The surface this nanobody covers on a Bacillota glutaredoxin combines a helix bearing charged side chains, a pair of methionines and several neighboring loops, with a tyrosine at one edge.

The target sequence is: MKDVVIYTSDGCQYCHAAKDYMDENNVKYTEKNISQDQEARKELMKKGHMGVPVTIIGDEEIVGFDQAKLKEALGL

The starting nanobody is: QVQLVESGGGSVQAGGSLRLSCAASGRTVSDFDMAWFRQAPGKERENVAVILSDDGSTYYAESVKGRFTISRDNAKNTVYLQMNSLKPEDTAVYYCAADSGYRILHRGGEGVDYWGQGTQVTVSS

Residues are numbered sequentially along each chain, without an antibody numbering scheme. All structures and binding effects here are computed, and none is measured.

At the start, the binder's CDR2 loop lies against target Lys42 and Met45, while CDR3 reaches across Ile34, Arg41 and Val52 to Tyr14. Each mutant is compared with the parent sequence, the best design up to that point.

## Phenylalanine at 106

What does H106F do in CDR3? It is predicted to be harmful. His106 only grazes target Ser9, Asp10, Gly11 and Val52, and the mutant has no reliable docked position. This largely polar patch may suit a ring that can hydrogen-bond.

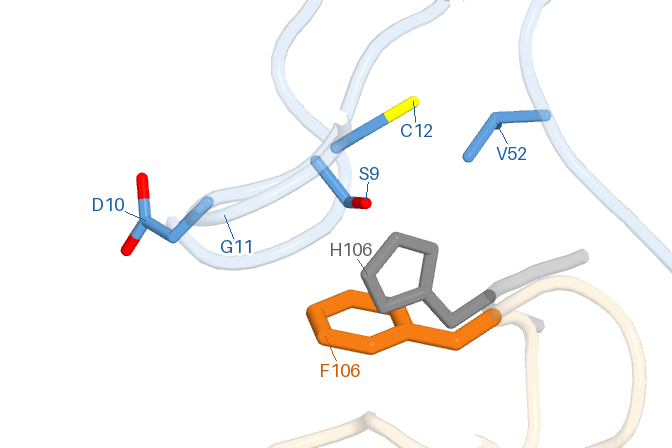
H106F near target Ser9, Asp10, Gly11 and Val52, with the old side chain gray, the new one orange and target residues blue. Only one of the repeated predictions is pictured each time, with dashes for its possible hydrogen bonds; the text goes by what most predictions agree on, which may be fewer bonds.

## Threonine at 55, tryptophan at 105

How do D55T and L105W fare together? The mutant is expected to be a weaker binder. Asp55 forms a salt bridge with target Lys42, while Leu105 nestles against Ile34, Arg41, Met45 and Met50 and makes a backbone hydrogen bond to Val52. No convincing complex emerges, and either the lost charge or the added bulk could be responsible.

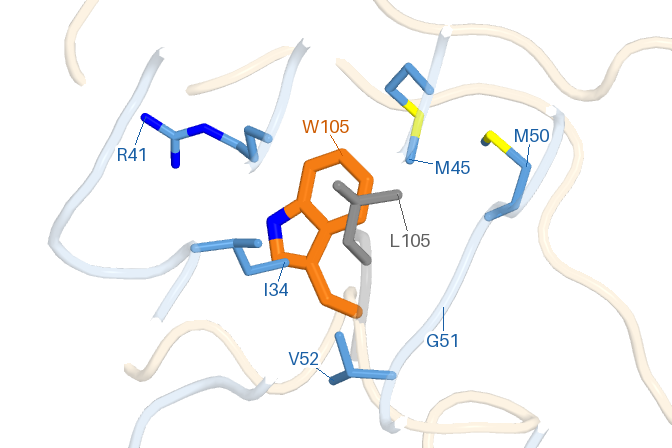
L105W among target Ile34, Arg41, Met45 and Met50.

## Threonine at 54

Does D54T matter? It is predicted to be harmless, but no improvement, so the parent sequence stays. Asp54 hydrogen-bonds to target Gln38 and pairs with Lys42, whereas threonine merely brushes Gln38. These polar links seem dispensable, perhaps because water competes for them.

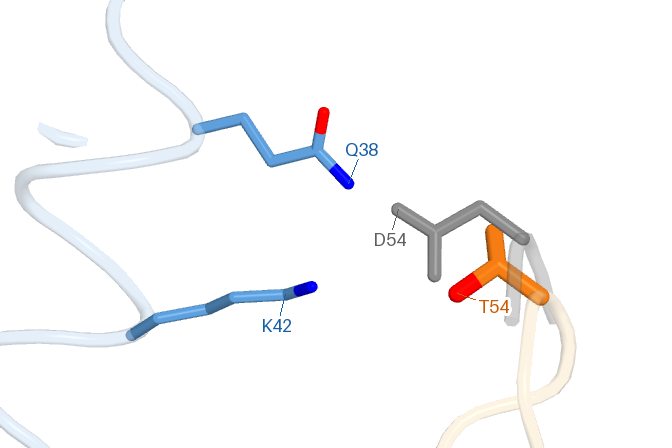
D54T beside target Gln38 and Lys42.

## Glutamate at 107

What about reversing a charge with R107E? The computed effect is neutral. Arginine and glutamate both rest against target Tyr14, suggesting that this contact depends little on charge.

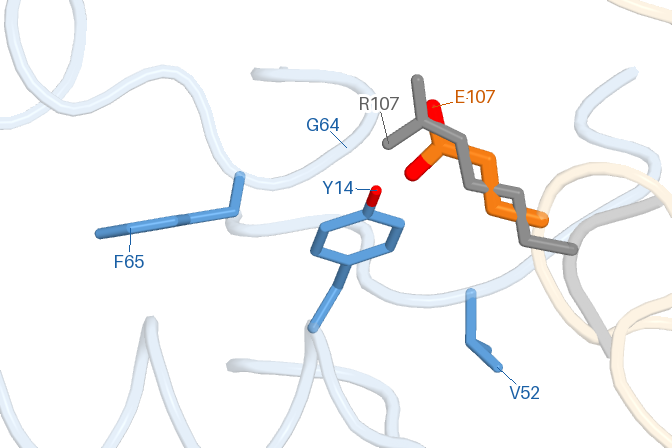
R107E next to target Tyr14.

## Methionine at 52, arginine at 105

What happens with L52M and L105R? The pair is predicted to diminish binding, and its placement is uncertain. In the parent sequence, Leu52 lies on target Lys42 and Met45. Putting a charge into Leu105's mostly greasy site is a plausible cost, though the changes are not separated.

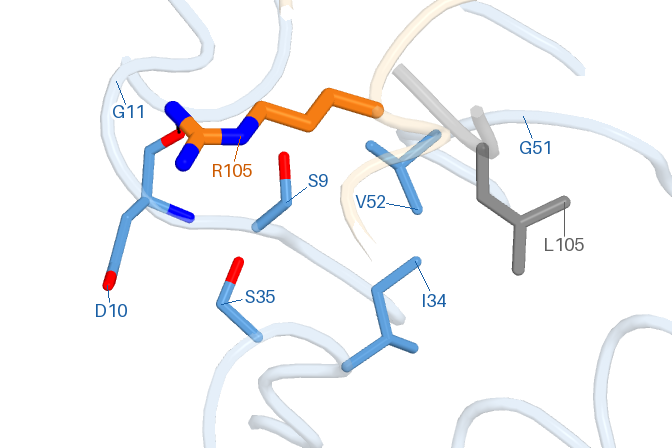
L105R with target Ile34, Ser35, Gly51 and Val52.

## Aspartate at 57, arginine at 59

How does CDR2 take S57D with Y59R? The result is computed to be unfavorable, with no dependable binding arrangement. Ser57 only skims target Lys42, but Tyr59 lies across Lys42, Met45 and Lys46. Arginine may be unwelcome beside those lysines.

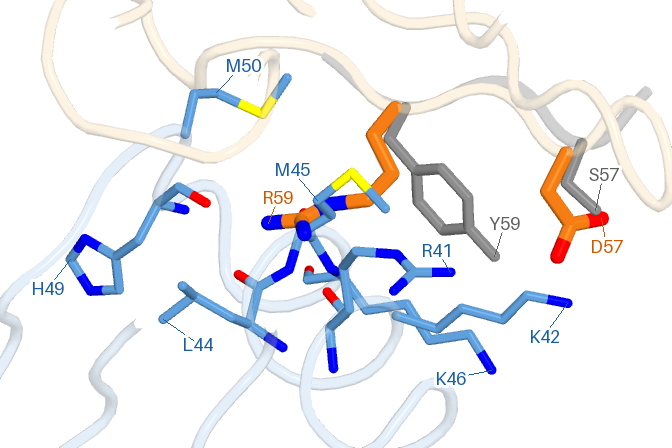
S57D and Y59R overlaid on the parent's pose, near target Lys42, Met45 and Lys46.

## Serine at 59

What does shrinking the side chain with Y59S do? Predicted binding is about the same. Serine keeps only the contact with target Met45. Binder Leu52 and Asp54 shift from Lys42 to Arg41, and Asp55 loses its salt bridge, so the helix appears to allow more than one arrangement.

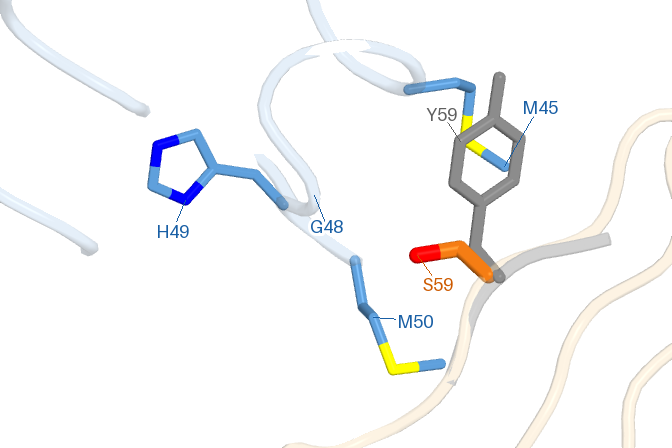
Y59S near target Met45 and Met50, with the old binder overlaid on the new pose.

## Methionine at 105, valine at 107

How do L105M and R107V compare with the parent sequence? They are predicted to be harmless, without a gain. Met105 keeps target Ile34, Met45, Met50 and the backbone bond to Val52, plausibly because it resembles leucine in size and greasiness. Val107 trades Tyr14 for its own backbone bond to Val52, while binder Leu52 and Asp54 let go of Lys42.

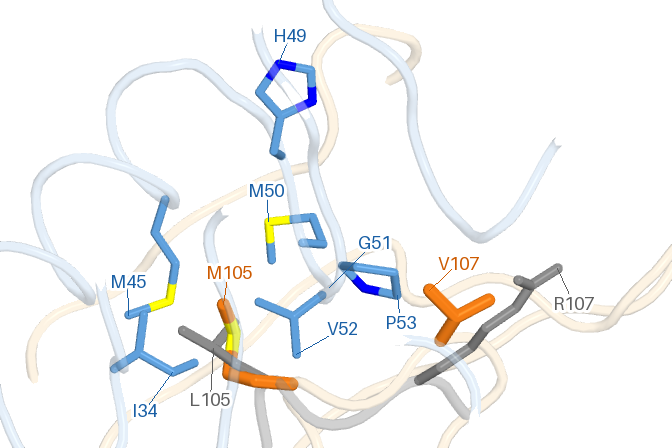
L105M and R107V with target Ile34, Met45, Met50 and Val52.

## Lysine at 107

Does R107K make a difference? Binding is expected to be essentially unchanged. Lysine, another long, positive side chain, leans on target Tyr14 as arginine does.

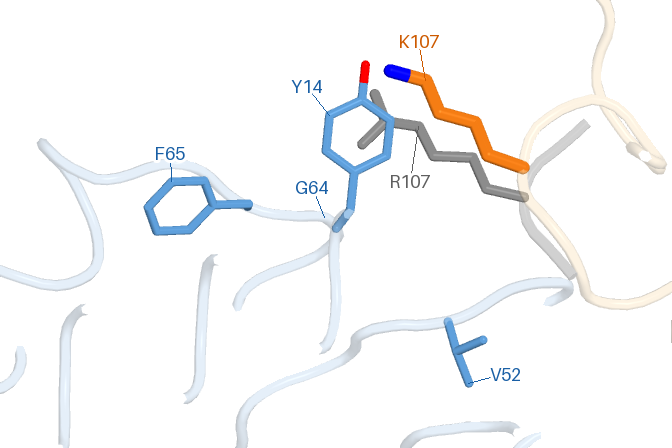
R107K beside target Tyr14.

## Histidine at 107, alanine at 113

What comes of R107H with D113A? The mutant is predicted to boost binding greatly and becomes the parent sequence. His107 keeps target Tyr14, adds Gly64 and forms a backbone bond to Val52. Binder Tyr102 gains a hydrogen bond to Arg41 and Glu110 settles on Tyr14, while Leu52 leaves Lys42 and Met45, and Asp54 loses its bond to Gln38.

A compact ring may fit well beside the target's tyrosine. Position 113 has no lasting target contact before or after, but could influence the loop's shape, so the credit belongs to the pair.

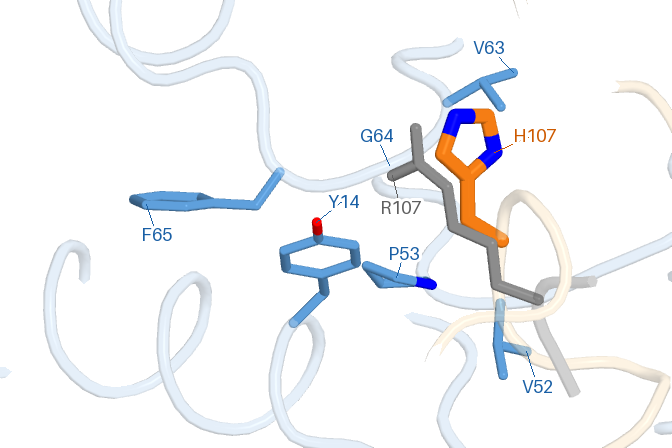
R107H among target Tyr14, Val52 and Gly64.

## Arginine at 101, alanine at 105

Where do G101R and L105A lead? A much weaker binder is expected, with no trustworthy pose. Gly101 sits at the fringe of target Ser9 and Ser35, while Leu105 now lies against Ile34 and Met45. Alanine probably leaves that space underfilled, though the arginine may contribute.

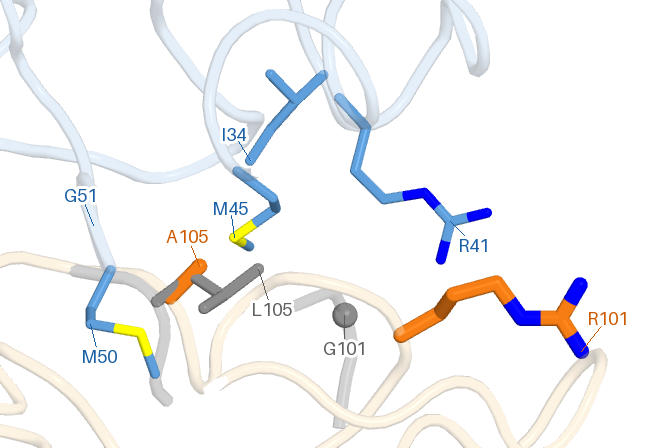
G101R and L105A, with target Ile34, Arg41, Met45 and Met50.

## Serine at 101, arginine at 102

What is the effect of G101S plus Y102R? It is computed to be unfavorable. Ser101 makes no steady contact. Tyr102 lies on target Ser35 and Arg41 and hydrogen-bonds to the latter, whereas Arg102 brings a like charge close to Arg41. Repulsion is a likely cost, even though binder Leu52 and Leu105 gain contact with that arginine.

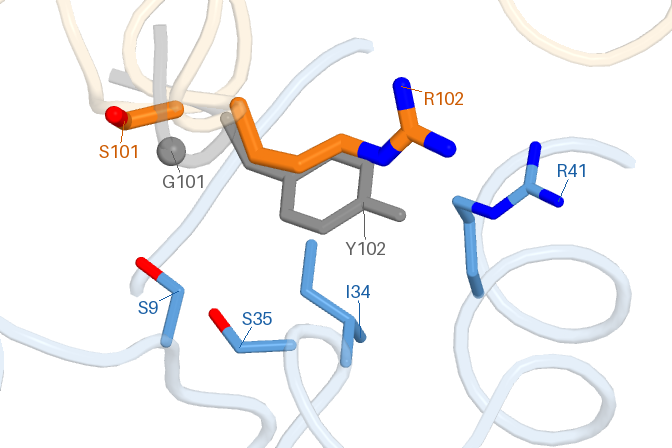
G101S and Y102R near target Ser9, Ser35 and Arg41.

## Histidine at 59

How does Y59H fare? It is predicted to be helpful and joins the parent sequence. Tyr59 by now touches target Met45 and Met50, while histidine touches just Met45. The smaller ring may sit more comfortably, but the contacts do not explain the gain.

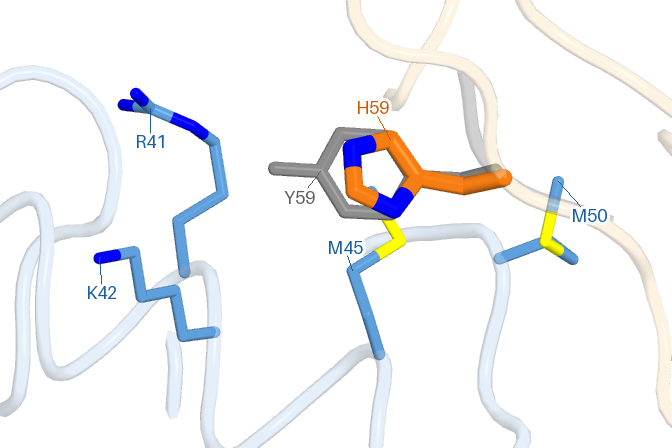
Y59H beside target Met45 and Met50.

## Arginine at 59, alanine at 107

What follows from H59R and H107A? They are predicted to diminish binding sharply, and the complex is poorly defined. One change removes the ring on target Met45, and the other removes the ring on Tyr14 and Gly64. Either loss could matter.

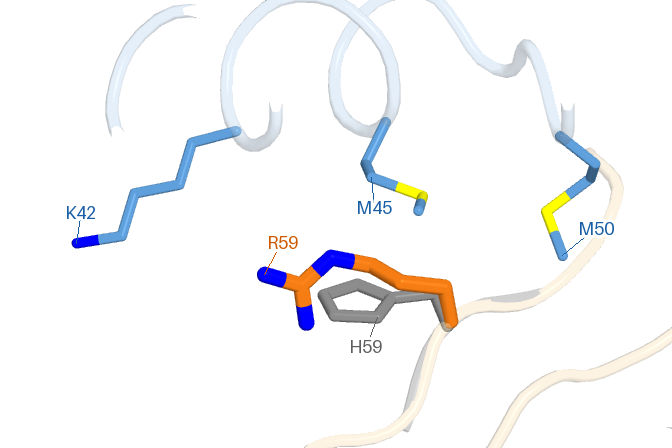
H59R overlaid on the parent's pose, near target Lys42, Met45 and Met50.

## Leucine at 101, valine at 105

How does G101L combine with L105V? The mutant is computed to be highly unfavorable and cannot be placed reliably. Valine may be too short to reach target Ile34 and Met45 as Leu105 does, or a greasy residue at 101 may be ill suited to Ser9 and Ser35.

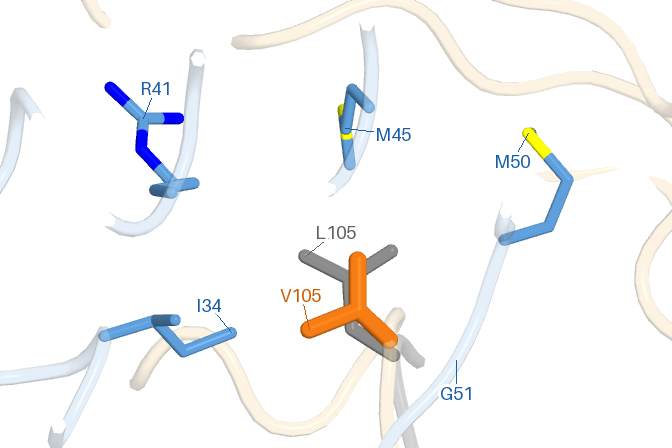
L105V among target Ile34, Met45 and Met50.

## Tryptophan at 52

What does the larger side chain of L52W bring? It is predicted to be very harmful. Leu52 hardly reaches target Arg41, while tryptophan presses against it. Binder Asp54 gains a hydrogen bond to Gln38, and His59 bonds to the backbones of Met45 and His49.

However, binder Val50 loses target Met50, Tyr102 loses its bond to Arg41, and His107 loses its bond to Val52. The bulky ring seems to push the binder out of a better arrangement.

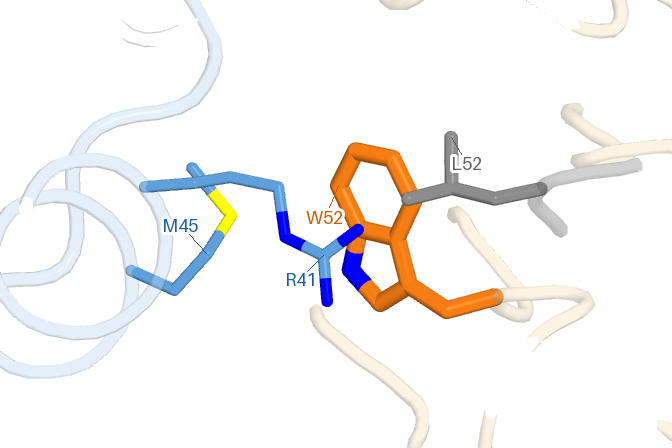
L52W next to target Arg41 and Met45.

## Methionines at 59 and 107

What results from H59M and H107M? The mutant is expected to be a far weaker binder. Met59 adds target Met50, and Met107 adds side contacts with Val52 and Val63 while keeping those of histidine. Binder His106 gains Asp10 and Gly11, and Leu105 trades Met45 for Gly51. The broader contact does not account for the decline, though flexible chains may cost more to immobilize than rings.

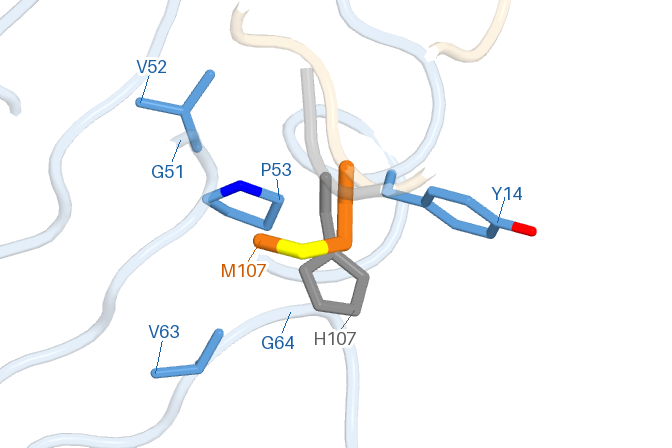
H107M among target Tyr14, Val52, Val63 and Gly64.

## Lysine at 101, aspartate at 110

What do G101K and E110D do? Together they are predicted to boost binding, and both enter the parent sequence. Lys101 only grazes target Ser9 and Ser35, as glycine does, and Asp110 stays on Tyr14. Binder His106 gains a hydrogen bond to the backbone of Asp10, hinting at a subtle loop adjustment that cannot be assigned to either change.

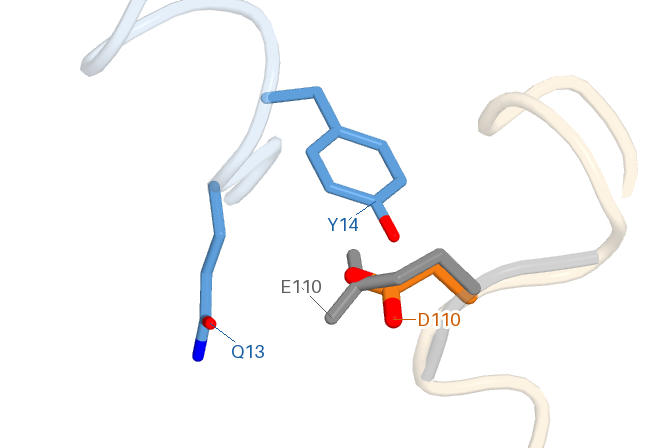
E110D beside target Gln13 and Tyr14.

## Glycine at 54, tyrosine at 105

How does D54G pair with L105Y? The combination is predicted to be severely harmful. Glycine gives up Asp54's salt bridge, now with target Arg41. Tyr105 keeps Ile34 and the backbone bond to Val52 but exchanges Met45 for Met50. Since threonine at 54 is tolerated in the starting design, the ring at 105 is a reasonable suspect, though glycine could also loosen CDR2.

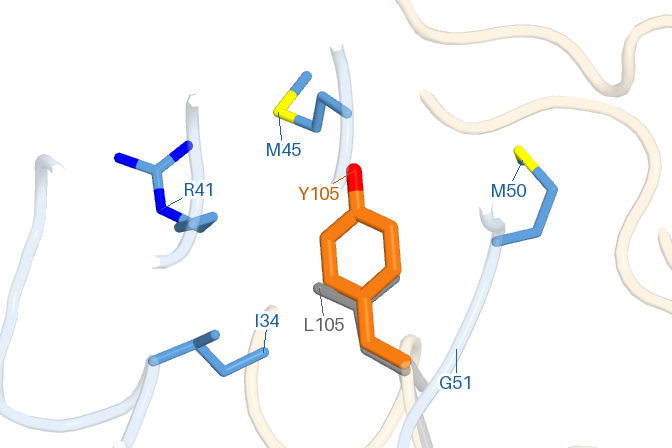
L105Y among target Ile34, Met45 and Met50.

## What this target wants

The best design carries Y59H, G101K, R107H, E110D and D113A. It is expected to be a much stronger binder than the start, with moderate confidence in the modelled interface.

Its sequence is: QVQLVESGGGSVQAGGSLRLSCAASGRTVSDFDMAWFRQAPGKERENVAVILSDDGSTHYAESVKGRFTISRDNAKNTVYLQMNSLKPEDTAVYYCAADSKYRILHHGGDGVAYWGQGTQVTVSS

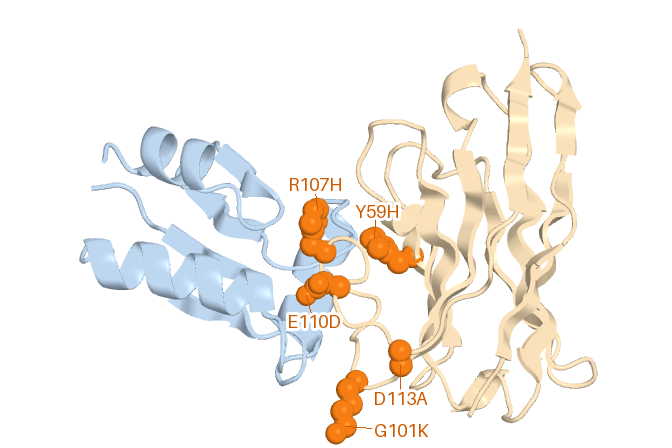
The whole final complex, with the target pale blue, the binder pale orange and the changed side chains as orange spheres.

The predictions favor a CDR3 that bonds to the backbone of target Val52 from positions 105 and 107. Position 105 suits a medium-sized hydrophobic side chain against Ile34 and Met45: leucine, with methionine apparently tolerated. Smaller, aromatic and charged replacements all appear in weaker predicted binders, though always alongside another change.

Around that center, the models prefer binder Tyr102 on target Arg41, His106 by Ser9, Asp10 and Cys12, and His107 on Tyr14 and Gly64. His107 is supported together with Ala113, and Lys101 together with Asp110, which also rests on Tyr14.

On the other side, the predictions favor binder His59 against target Met45, with Asn47 and Val50 covering Met50 and Asp54 pairing with Arg41. They argue against arginine at 59 or 102, near the target's positive helix, as well as tryptophan at 52 and phenylalanine at 106. Extra contact alone is a poor guide here, and the preferred side chains are those that leave CDR3's packing and hydrogen bonds in place.